# Redesigning a nanobody against the PqqA binding protein of Acidocella

A lone methionine lies among the valines on one face of the PqqA binding protein from Acidocella. This site spans strands, loops and helices, mixing hydrophobic side chains with arginines and acids. The binder is a 121-residue nanobody, numbered sequentially along its chain rather than by an antibody scheme. All structures and binding effects here are computed, not measured.

Target sequence: MRVTGETVPRLRRGVRRQFDKARDTAVLMAPERVVVLDEIADAIVTACDGQRNIADIVALLAARYQAPVEEIDGDVREFLEGLAESALVTL

Starting nanobody: QVQLQESGGGLVQPGGSLRLSCAASGRISSDYSMSWFRQAPGKEREFVAVAILSNDSTFYADSVQGRFTVSRDDAKNTVYLQMNSLKPEDTAVYYCAIQPVLRRKLDPPYWGQGTQVTVSA

Computed backbone of the complex, before any changes:
Amino acid sequence: MRVTGETVPRLRRGVRRQFDKARDTAVLMAPERVVVLDEIADAIVTACDGQRNIADIVALLAARYQAPVEEIDGDVREFLEGLAESALVTL
Amino acid sequence: QVQLQESGGGLVQPGGSLRLSCAASGRISSDYSMSWFRQAPGKEREFVAVAILSNDSTFYADSVQGRFTVSRDDAKNTVYLQMNSLKPEDTAVYYCAIQPVLRRKLDPPYWGQGTQVTVSA
């Protein structure tokens, strides 16, 4: 699989996000597993709207967290590749 | 290594209740989640419920929301699934699973052997 800044990530069919507002906790629920999302992971997942490519997601998060684009790019790619390996996201 | 043993399955009439247990051997860190999945014959496995061990968050599939409740007994290393108002469509093998909560490490879940639940007149 080749991942570029133009790649548009999508949650796979059957994967749903839920949020517990009282405990500020988000999860992805899938047929084969549940993934608990920390703040950054949840921001990445929420930014995957089927329209934004990875470059768009990185720019959005780098601005939100006032962090270097290269660092955010590495984090975003690593996380999304992990989700793809677990069949939670298509890249 | 943690091993999981489910129990409590059986035959019940529609509208009835069952309580499933998932006993874990070995130590379970608060860095884990414990969850229930089910698989009916000829269907894909589906998520049912999860308990996050660090903060008491619980999440449920829409199809069971309001009818099923997860709880746990830390002294016994056991998680329960209380199933009320059971329907024929709840018939399935129910599996307990446990996995680390770390987002950067998506290890496969540890699965139990399953316990059969049958809801029929």
């Amino acid at each position: 699989m080749r991942v570029t800044g133009e790649t548009v990530p999508r949650l796979r069919r059957g994967v749903r996000r839920q949020f517990d507002k009282a405990r500020d906790t988000a999860v992805l629920m899938a047929p084969e597993r549940v993934v608990v999302l920390d703040e950054i992971a949840d921001a990445i997942v929420t930014a995957c709207d089927g329209q934004r490519n990875i470059a768009d997601i990185v720019a959005l998060l780098a601005a939100r967290y006032q962090a270097p684009v290269e660092e955010i790019d590495g984090d975003v790619r690593e996380f999304l590749e992990g989700l793809a390996e677990s069949a939670l996201v298509t890249l | 290594q943690v091993q999981l043993q489910e129990s409590g399955g059986g035959l019940v009439q529609p509208g009835g209740s069952l309580r499933l247990s998932c006993a874990a051997s070995g130590r379970i860190s608060s860095d884990y989640s414990m969850s229930w999945f089910r698989q009916a014959p000829g269907k894909e496995r589906e998520f049912v419920a999860v308990a996050i061990l660090s903060n008491d968050s619980t999440f449920y599939a829409d199809s069971v929301q309001g009818r099923f409740t997860v709880s746990r007994d830390d002294a016994k290393n056991t998680v329960y699934l209380q199933m009320n108002s059971l329907k024929p469509e709840d018939t399935a093998v129910y599996y307990c699973a446990i996995q680390p909560v770390l987002r950067r490490k998506l290890d496969p879940p540890y699965w139990g052997q399953g316990t059969q639940v049958t809801v029929s007149a």

Initially, the binder's framework covers target Met29 and Pro31 through Val34, its CDR2 loop lies across Gln18 through Val27, and its CDR3 loop runs past Val36 toward the helices. Each candidate is made from the best design so far, the incumbent, and compared with it. Edits always refer to the binder.

## D56G

Asp56, in CDR2, only grazes target Arg23. In silico, the D56G variant's affinity is on par with the incumbent's. Glycine grazes the same arginine, suggesting that the acid contributes little in this setting. The starting design stays.

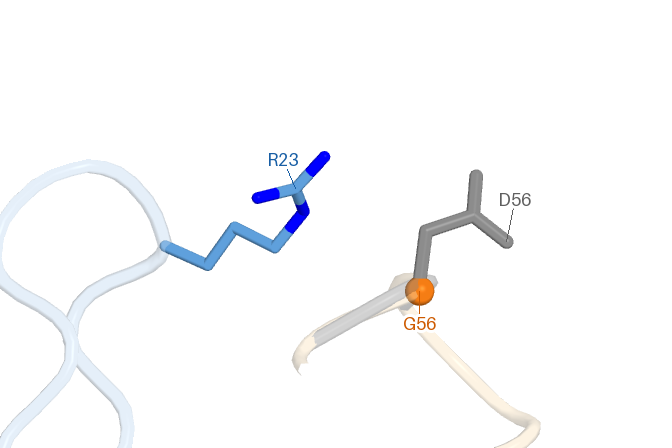
D56G beside target Arg23, with the old side chain gray, the new one orange and target residues blue. Dashes in these pictures mark polar contacts in a single prediction; the text goes by what most predictions agree on, which may be fewer bonds.

## V101G

Val101, in CDR3, packs against target Val36. In the V101G variant, predicted recognition of the target is better, and it becomes the incumbent.

Glycine makes no steady contact. Binder Leu102 now reaches target Phe79, while binder Arg103 gives up Ala41 and its salt bridge with Asp38. These contacts do not readily explain the gain; glycine's backbone freedom may let the loop settle more comfortably.

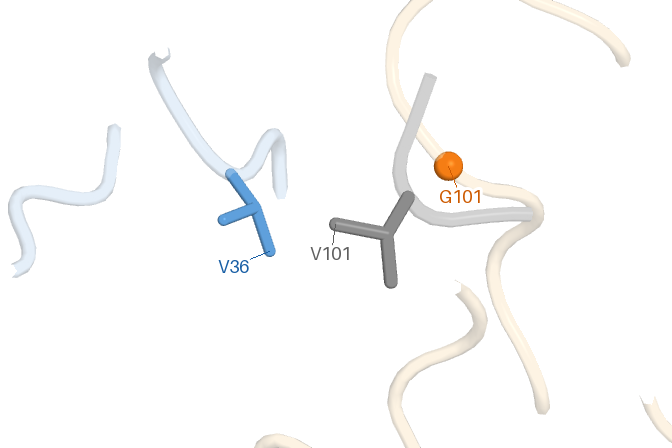
V101G with target Val36.

## S57T + R103K + K105S

Ser57, in CDR2, hydrogen-bonds to target Asp20 and Thr25. In CDR3, neither Arg103 nor Lys105 now has a steady partner. When you put all three edits into the binder, predicted affinity rises, so they are carried forward.

Thr57 packs against target Asp20, Arg23 and Thr25, Lys103 against Leu37 and Asp38, and Ser105 brushes Val35. Some CDR3 contacts lapse, including Leu102's with target Phe79. However, the unedited Arg104 gains a salt bridge with target Asp38 and a backbone-to-backbone hydrogen bond with Val36. This new anchor plausibly helps, though no single edit can claim the credit.

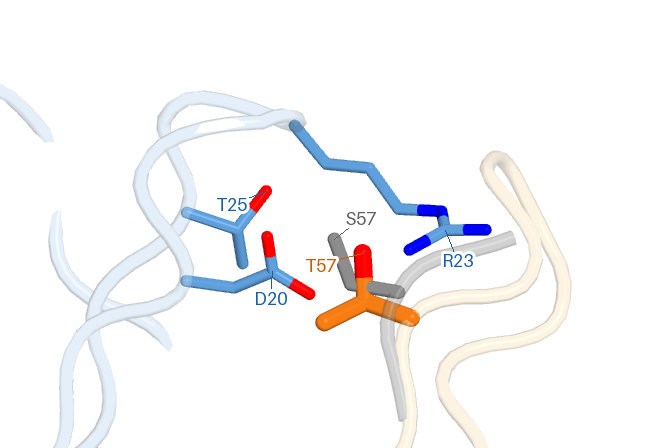
S57T with target Asp20, Arg23 and Thr25.

## P109F

Pro109, late in CDR3, rests against target Arg33. The computed verdict on P109F is a loss, and the incumbent stays.

Phenylalanine finds no steady partner. Binder Arg104 loses its backbone bond to target Val36, and framework Glu44 comes close to the like-charged target Glu32. Proline restricts the backbone, so it probably helps position the whole loop.

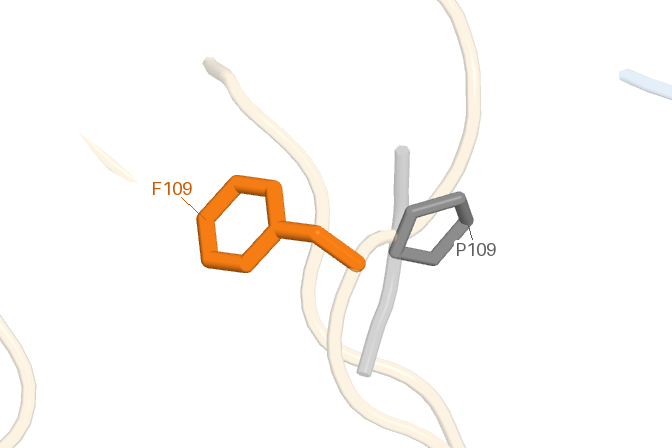
P109F, with the old binder laid onto the new pose and no target residue close enough to draw.

## T57A + Q99E

Thr57 touches target Asp20, Arg23 and Thr25. Gln99, in CDR3, packs on target Val34 and hydrogen-bonds to its backbone. Following T57A + Q99E, the modelled complex is less stable, and both edits are dropped.

Glu99 keeps that bond and adds a salt bridge with target Arg33. But Ala57 no longer reaches Asp20, and binder Arg104 loses its hold on Val36 and Asp38. The new ion pair apparently cannot repay these losses.

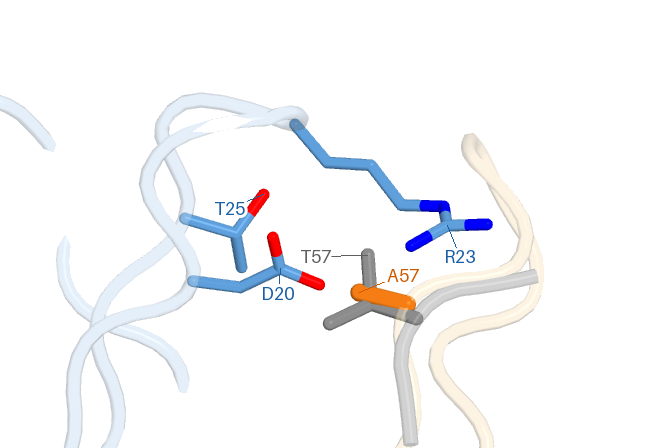
T57A with target Asp20, Arg23 and Thr25.

## N55D

Asn55, in CDR2, hydrogen-bonds to target Thr25 and makes a backbone hydrogen bond with Arg23. In silico, the N55D variant's affinity declines relative to the incumbent's, and the edit is discarded.

Aspartate has no steady contact, and binder Thr57 comes away from target Asp20, Arg23 and Thr25. Although similar in shape to asparagine, aspartate is charged and costly to strip of water, which may unsettle this loop.

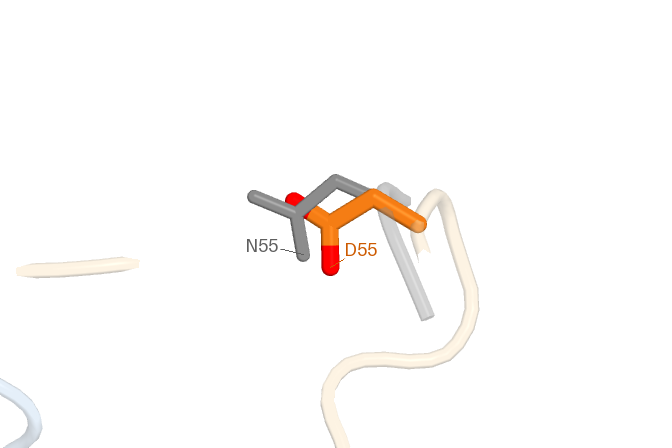
N55D, with the old binder laid onto the new pose and no target residue within drawing range.

## F59V + S105R + L106P

Phe59, in CDR2, lies across target Gln18, Phe19, Asp20, Thr25 and Val27. Ser105 brushes Val35, while Leu106 packs on Val35 and Gly82 and makes a backbone hydrogen bond with Arg33. In this variant, predicted recognition is far poorer, and the incumbent stands.

No reliable binding pose emerges, so the cause is uncertain. Valine offers less surface than an aromatic ring, and proline lacks a backbone hydrogen to donate.

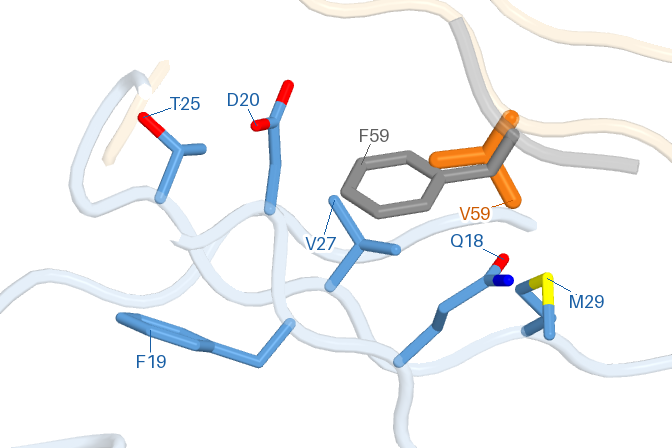
F59V with target Gln18, Phe19, Asp20, Thr25, Val27 and Met29.

## F59W + R104F + P108F

Phe59 covers the strand patch just described. Arg104 holds target Val36 and Asp38 and packs on Ala41 and Phe79, while Pro108 grazes Arg33. When you put these edits into the binder, expected affinity falls sharply, and none is kept.

The binder cannot be placed with confidence. Phenylalanine at 104 cannot form a salt bridge, but tryptophan's bulk or the missing proline could also be responsible.

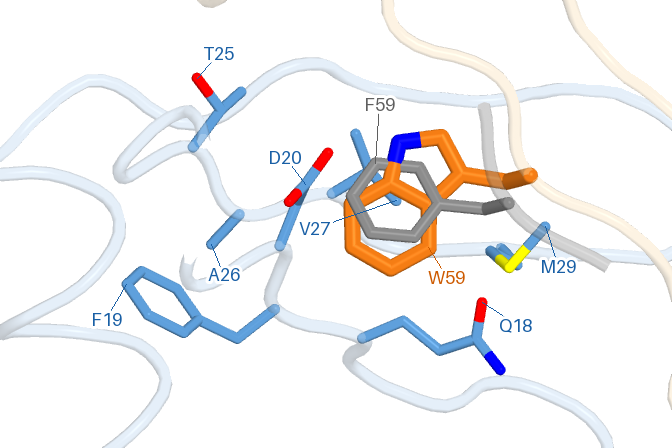
F59W with target Gln18, Phe19, Asp20, Thr25, Ala26, Val27 and Met29.

## V50L + T57Y

Val50, in CDR2, packs on target Val34, and Thr57 sits against Asp20, Arg23 and Thr25. The computed verdict on V50L + T57Y is a large loss, leaving the incumbent in place.

There is no trustworthy pose to inspect. Both edits enlarge side chains already touching the target, so crowding at either position is a reasonable guess.

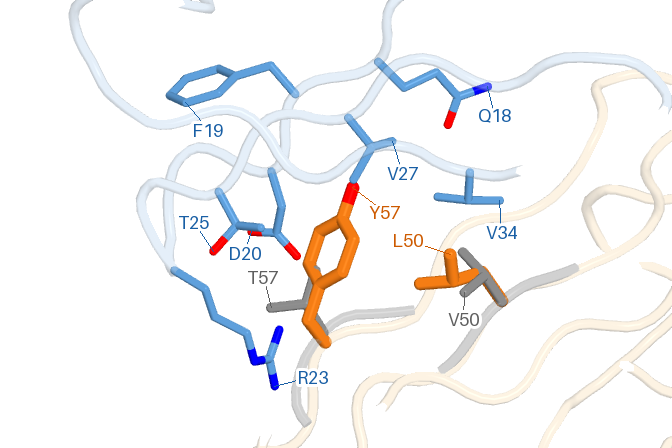
V50L + T57Y laid onto the earlier pose, with target Gln18, Phe19, Asp20, Arg23, Thr25, Val27 and Val34.

## I52V

Ile52, in CDR2, packs against target Val36. Following I52V, the complex is predicted to be less stable, so isoleucine stays.

Valine still touches Val36 and also meets target Thr25, but binder Arg104 loses its backbone bond to Val36, and both it and Lys103 stop packing on Asp38. Removing one methyl group may shift how the binder sits, with consequences in another loop.

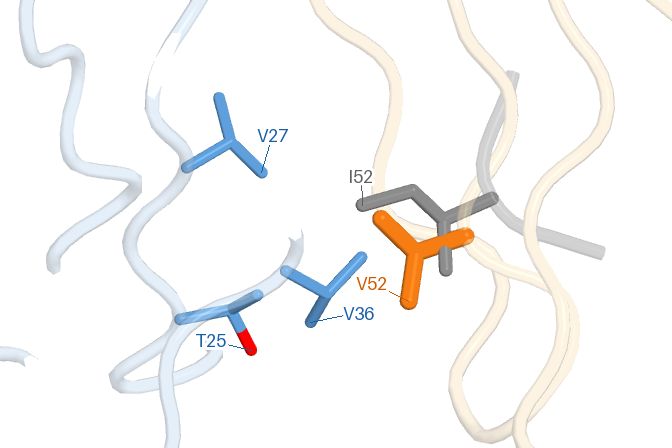
I52V with target Thr25, Val27 and Val36.

## L102W

Leu102, in CDR3, makes only glancing contact with target Val36. In silico, the L102W variant's affinity drops far below the incumbent's, and it is set aside.

Tryptophan packs on target Ala41 and Phe79, which looks attractive in isolation. Yet binder Arg104 had occupied that surface, and it now loses its Val36 backbone bond and its packing on Asp38. The large ring probably displaces a more useful neighbor.

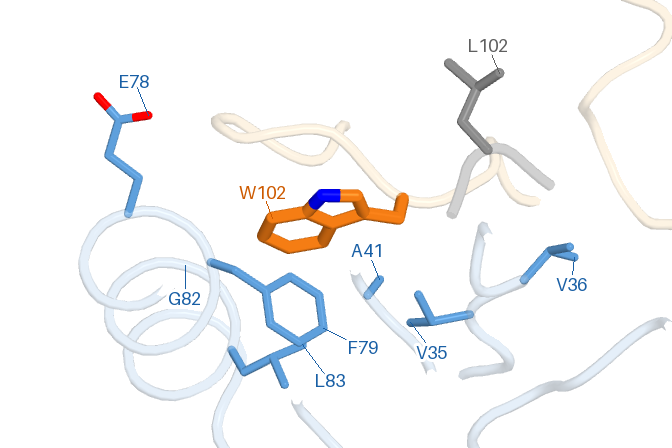
L102W, with the old binder laid onto the new pose, near target Val35, Val36, Ala41, Glu78, Phe79, Gly82 and Leu83.

## N55F + L102T

Asn55 has hydrogen bonds with target Arg23 and Thr25, while Leu102 skims Val36. In the N55F + L102T variant, predicted recognition is better, making it the new incumbent.

Phe55 packs on target Thr25 and Val36, and Thr102 still only skims Val36. Binder Asp56, previously marginal, gains a salt bridge and a backbone hydrogen bond with target Arg23, while Thr57 hydrogen-bonds to Asp20. Hydrophobic cover and better polar pairing could explain the gain, although the two edits are not tested separately.

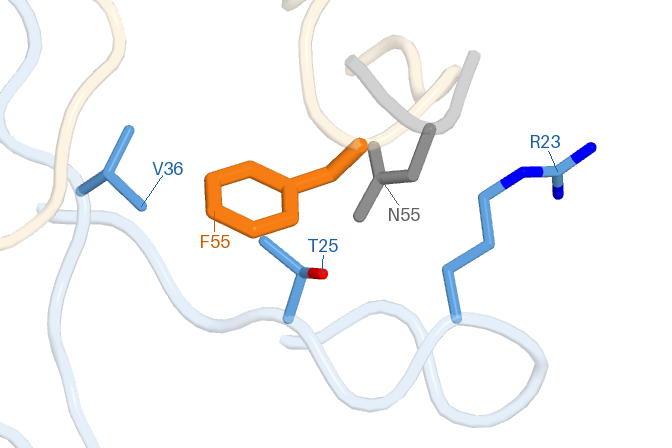
N55F with target Arg23, Thr25 and Val36.

## I52M + K103M

Ile52 contacts target Val36, and Lys103 lies against Leu37 and Asp38. When you put I52M + K103M into the binder, predicted affinity falls steeply, so neither edit is retained.

No dependable pose is found. Methionine may lack isoleucine's branched fit at 52, while at 103 it removes a positive charge beside a target acid.

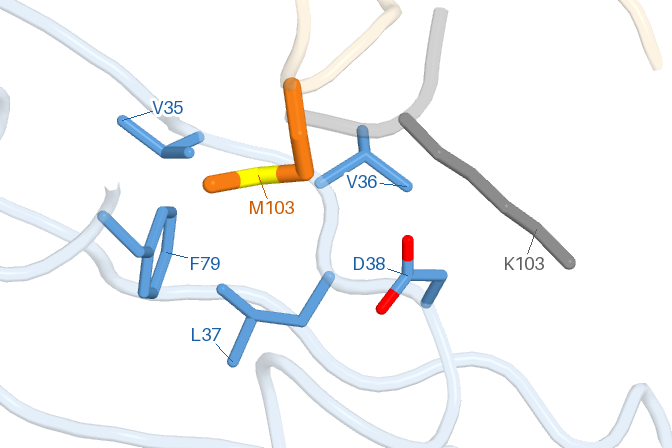
K103M laid onto the earlier pose, with target Val35, Val36, Leu37, Asp38 and Phe79.

## F59Y + T102Y + K103V

Phe59 spans its patch between target Gln18 and Val27, Thr102 brushes Val36, and Lys103 touches Leu37 and Asp38. The computed verdict is a heavy loss, and the incumbent is unchanged.

The pose is too uncertain to read. Tyr102 might crowd the loop as tryptophan seemed to, but the added hydroxyl at 59 and the lost lysine are also suspects.

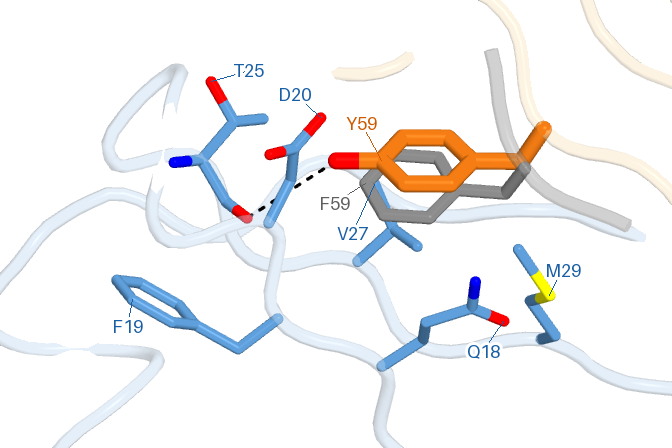
F59Y with target Gln18, Phe19, Asp20, Thr25, Val27 and Met29.

## F55P + F59V + L106H

Phe55 covers target Thr25 and Val36, Phe59 the adjoining strand surface, and Leu106 Val35 and Gly82. Following these edits, the modelled complex is much less stable, and they are rejected.

The prediction settles on no clear arrangement. Three hydrophobic side chains become smaller or more polar at once, which probably sacrifices too much packing.

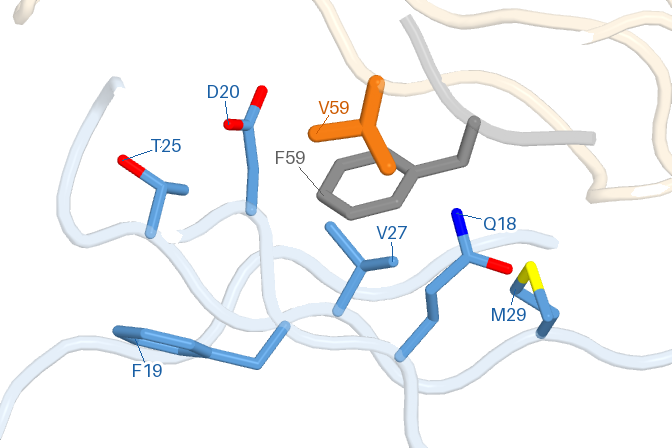
F59V with target Gln18, Phe19, Asp20, Thr25, Val27 and Met29.

## T57A + Q99E + G101V

Thr57 hydrogen-bonds to target Asp20, Gln99 touches Arg33 and bonds to the Val34 backbone, and Gly101 grazes Val36. In silico, this variant's affinity declines greatly relative to the incumbent's, and it is not adopted.

Glu99 again pairs with target Arg33, and Val101 packs on Val36. However, Ala57 cannot bond to Asp20, binder Asp56 loses its salt bridge with Arg23, and Arg104 loses its Val36 backbone bond. Local additions again seem to cost anchors elsewhere.

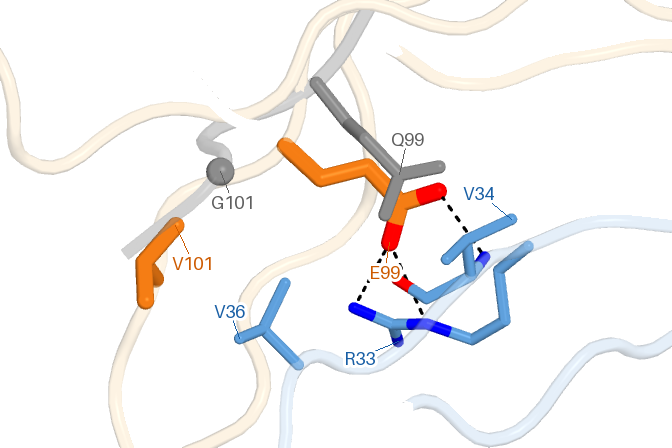
Q99E + G101V with target Arg33, Val34 and Val36.

## F59R + R104H

Phe59 lies on the target's strands, while Arg104 bonds to the Val36 backbone, packs on Ala41 and Phe79, and now pairs with both Asp38 and Asp75. In the F59R + R104H variant, predicted recognition is far poorer, so the incumbent remains.

No convincing pose results. Arginine puts a charge where a flat hydrophobic ring sat, and histidine, shorter and mostly neutral, is unlikely to bridge both acids.

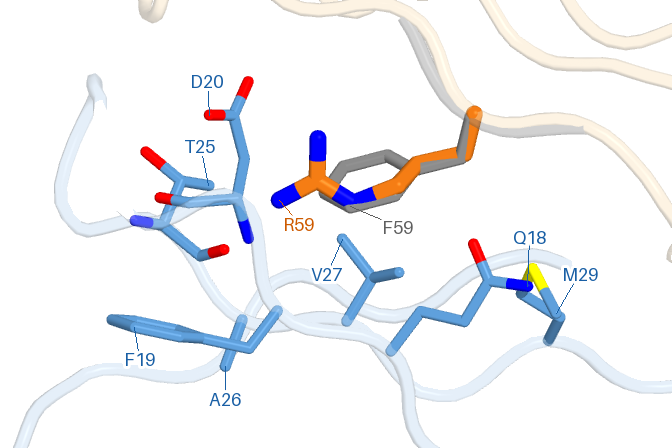
F59R laid onto the earlier pose, with target Gln18, Phe19, Asp20, Thr25, Ala26, Val27 and Met29.

## What this target wants from a binder

The best design carries N55F + S57T + V101G + L102T + R103K + K105S. It is predicted to bind far better than the starting nanobody, with a confidently modelled interface.

Final sequence: QVQLQESGGGLVQPGGSLRLSCAASGRISSDYSMSWFRQAPGKEREFVAVAILSFDTTFYADSVQGRFTVSRDDAKNTVYLQMNSLKPEDTAVYYCAIQPGTKRSLDPPYWGQGTQVTVSA

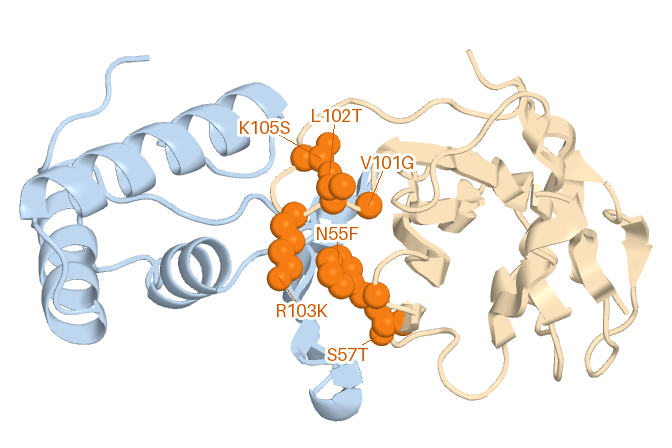
The final complex, with the target pale blue, the binder pale orange and side chains that differ from the start as orange spheres.

The predictions favor hydrophobic cover for the target's strands: binder Phe47 on Met29 and Val34, Val50 on Val34, Ile52 and Phe55 on Val36, and Phe59 across Gln18 to Val27. Every candidate replacing Phe59 fares far worse, although each carries other edits too. Beside this patch, Asp56 complements target Arg23, and Thr57 offers a small hydroxyl-bearing side chain to Asp20.

In CDR3, they favor glycine at 101, a modest side chain at 102, leucine at 106 and proline at 109. Gln99 bonds to the target's Val34 backbone, and Lys103 and Arg104 bring positive charge to the region around Asp38 and Asp75.

They disfavor an acid at 55, a shorter side chain at 52 and bulky aromatics at 102 or 109. Above all, they favor preserving Arg104's backbone bond with target Val36, since candidates that gain other contacts while losing this one are repeatedly predicted to bind less well.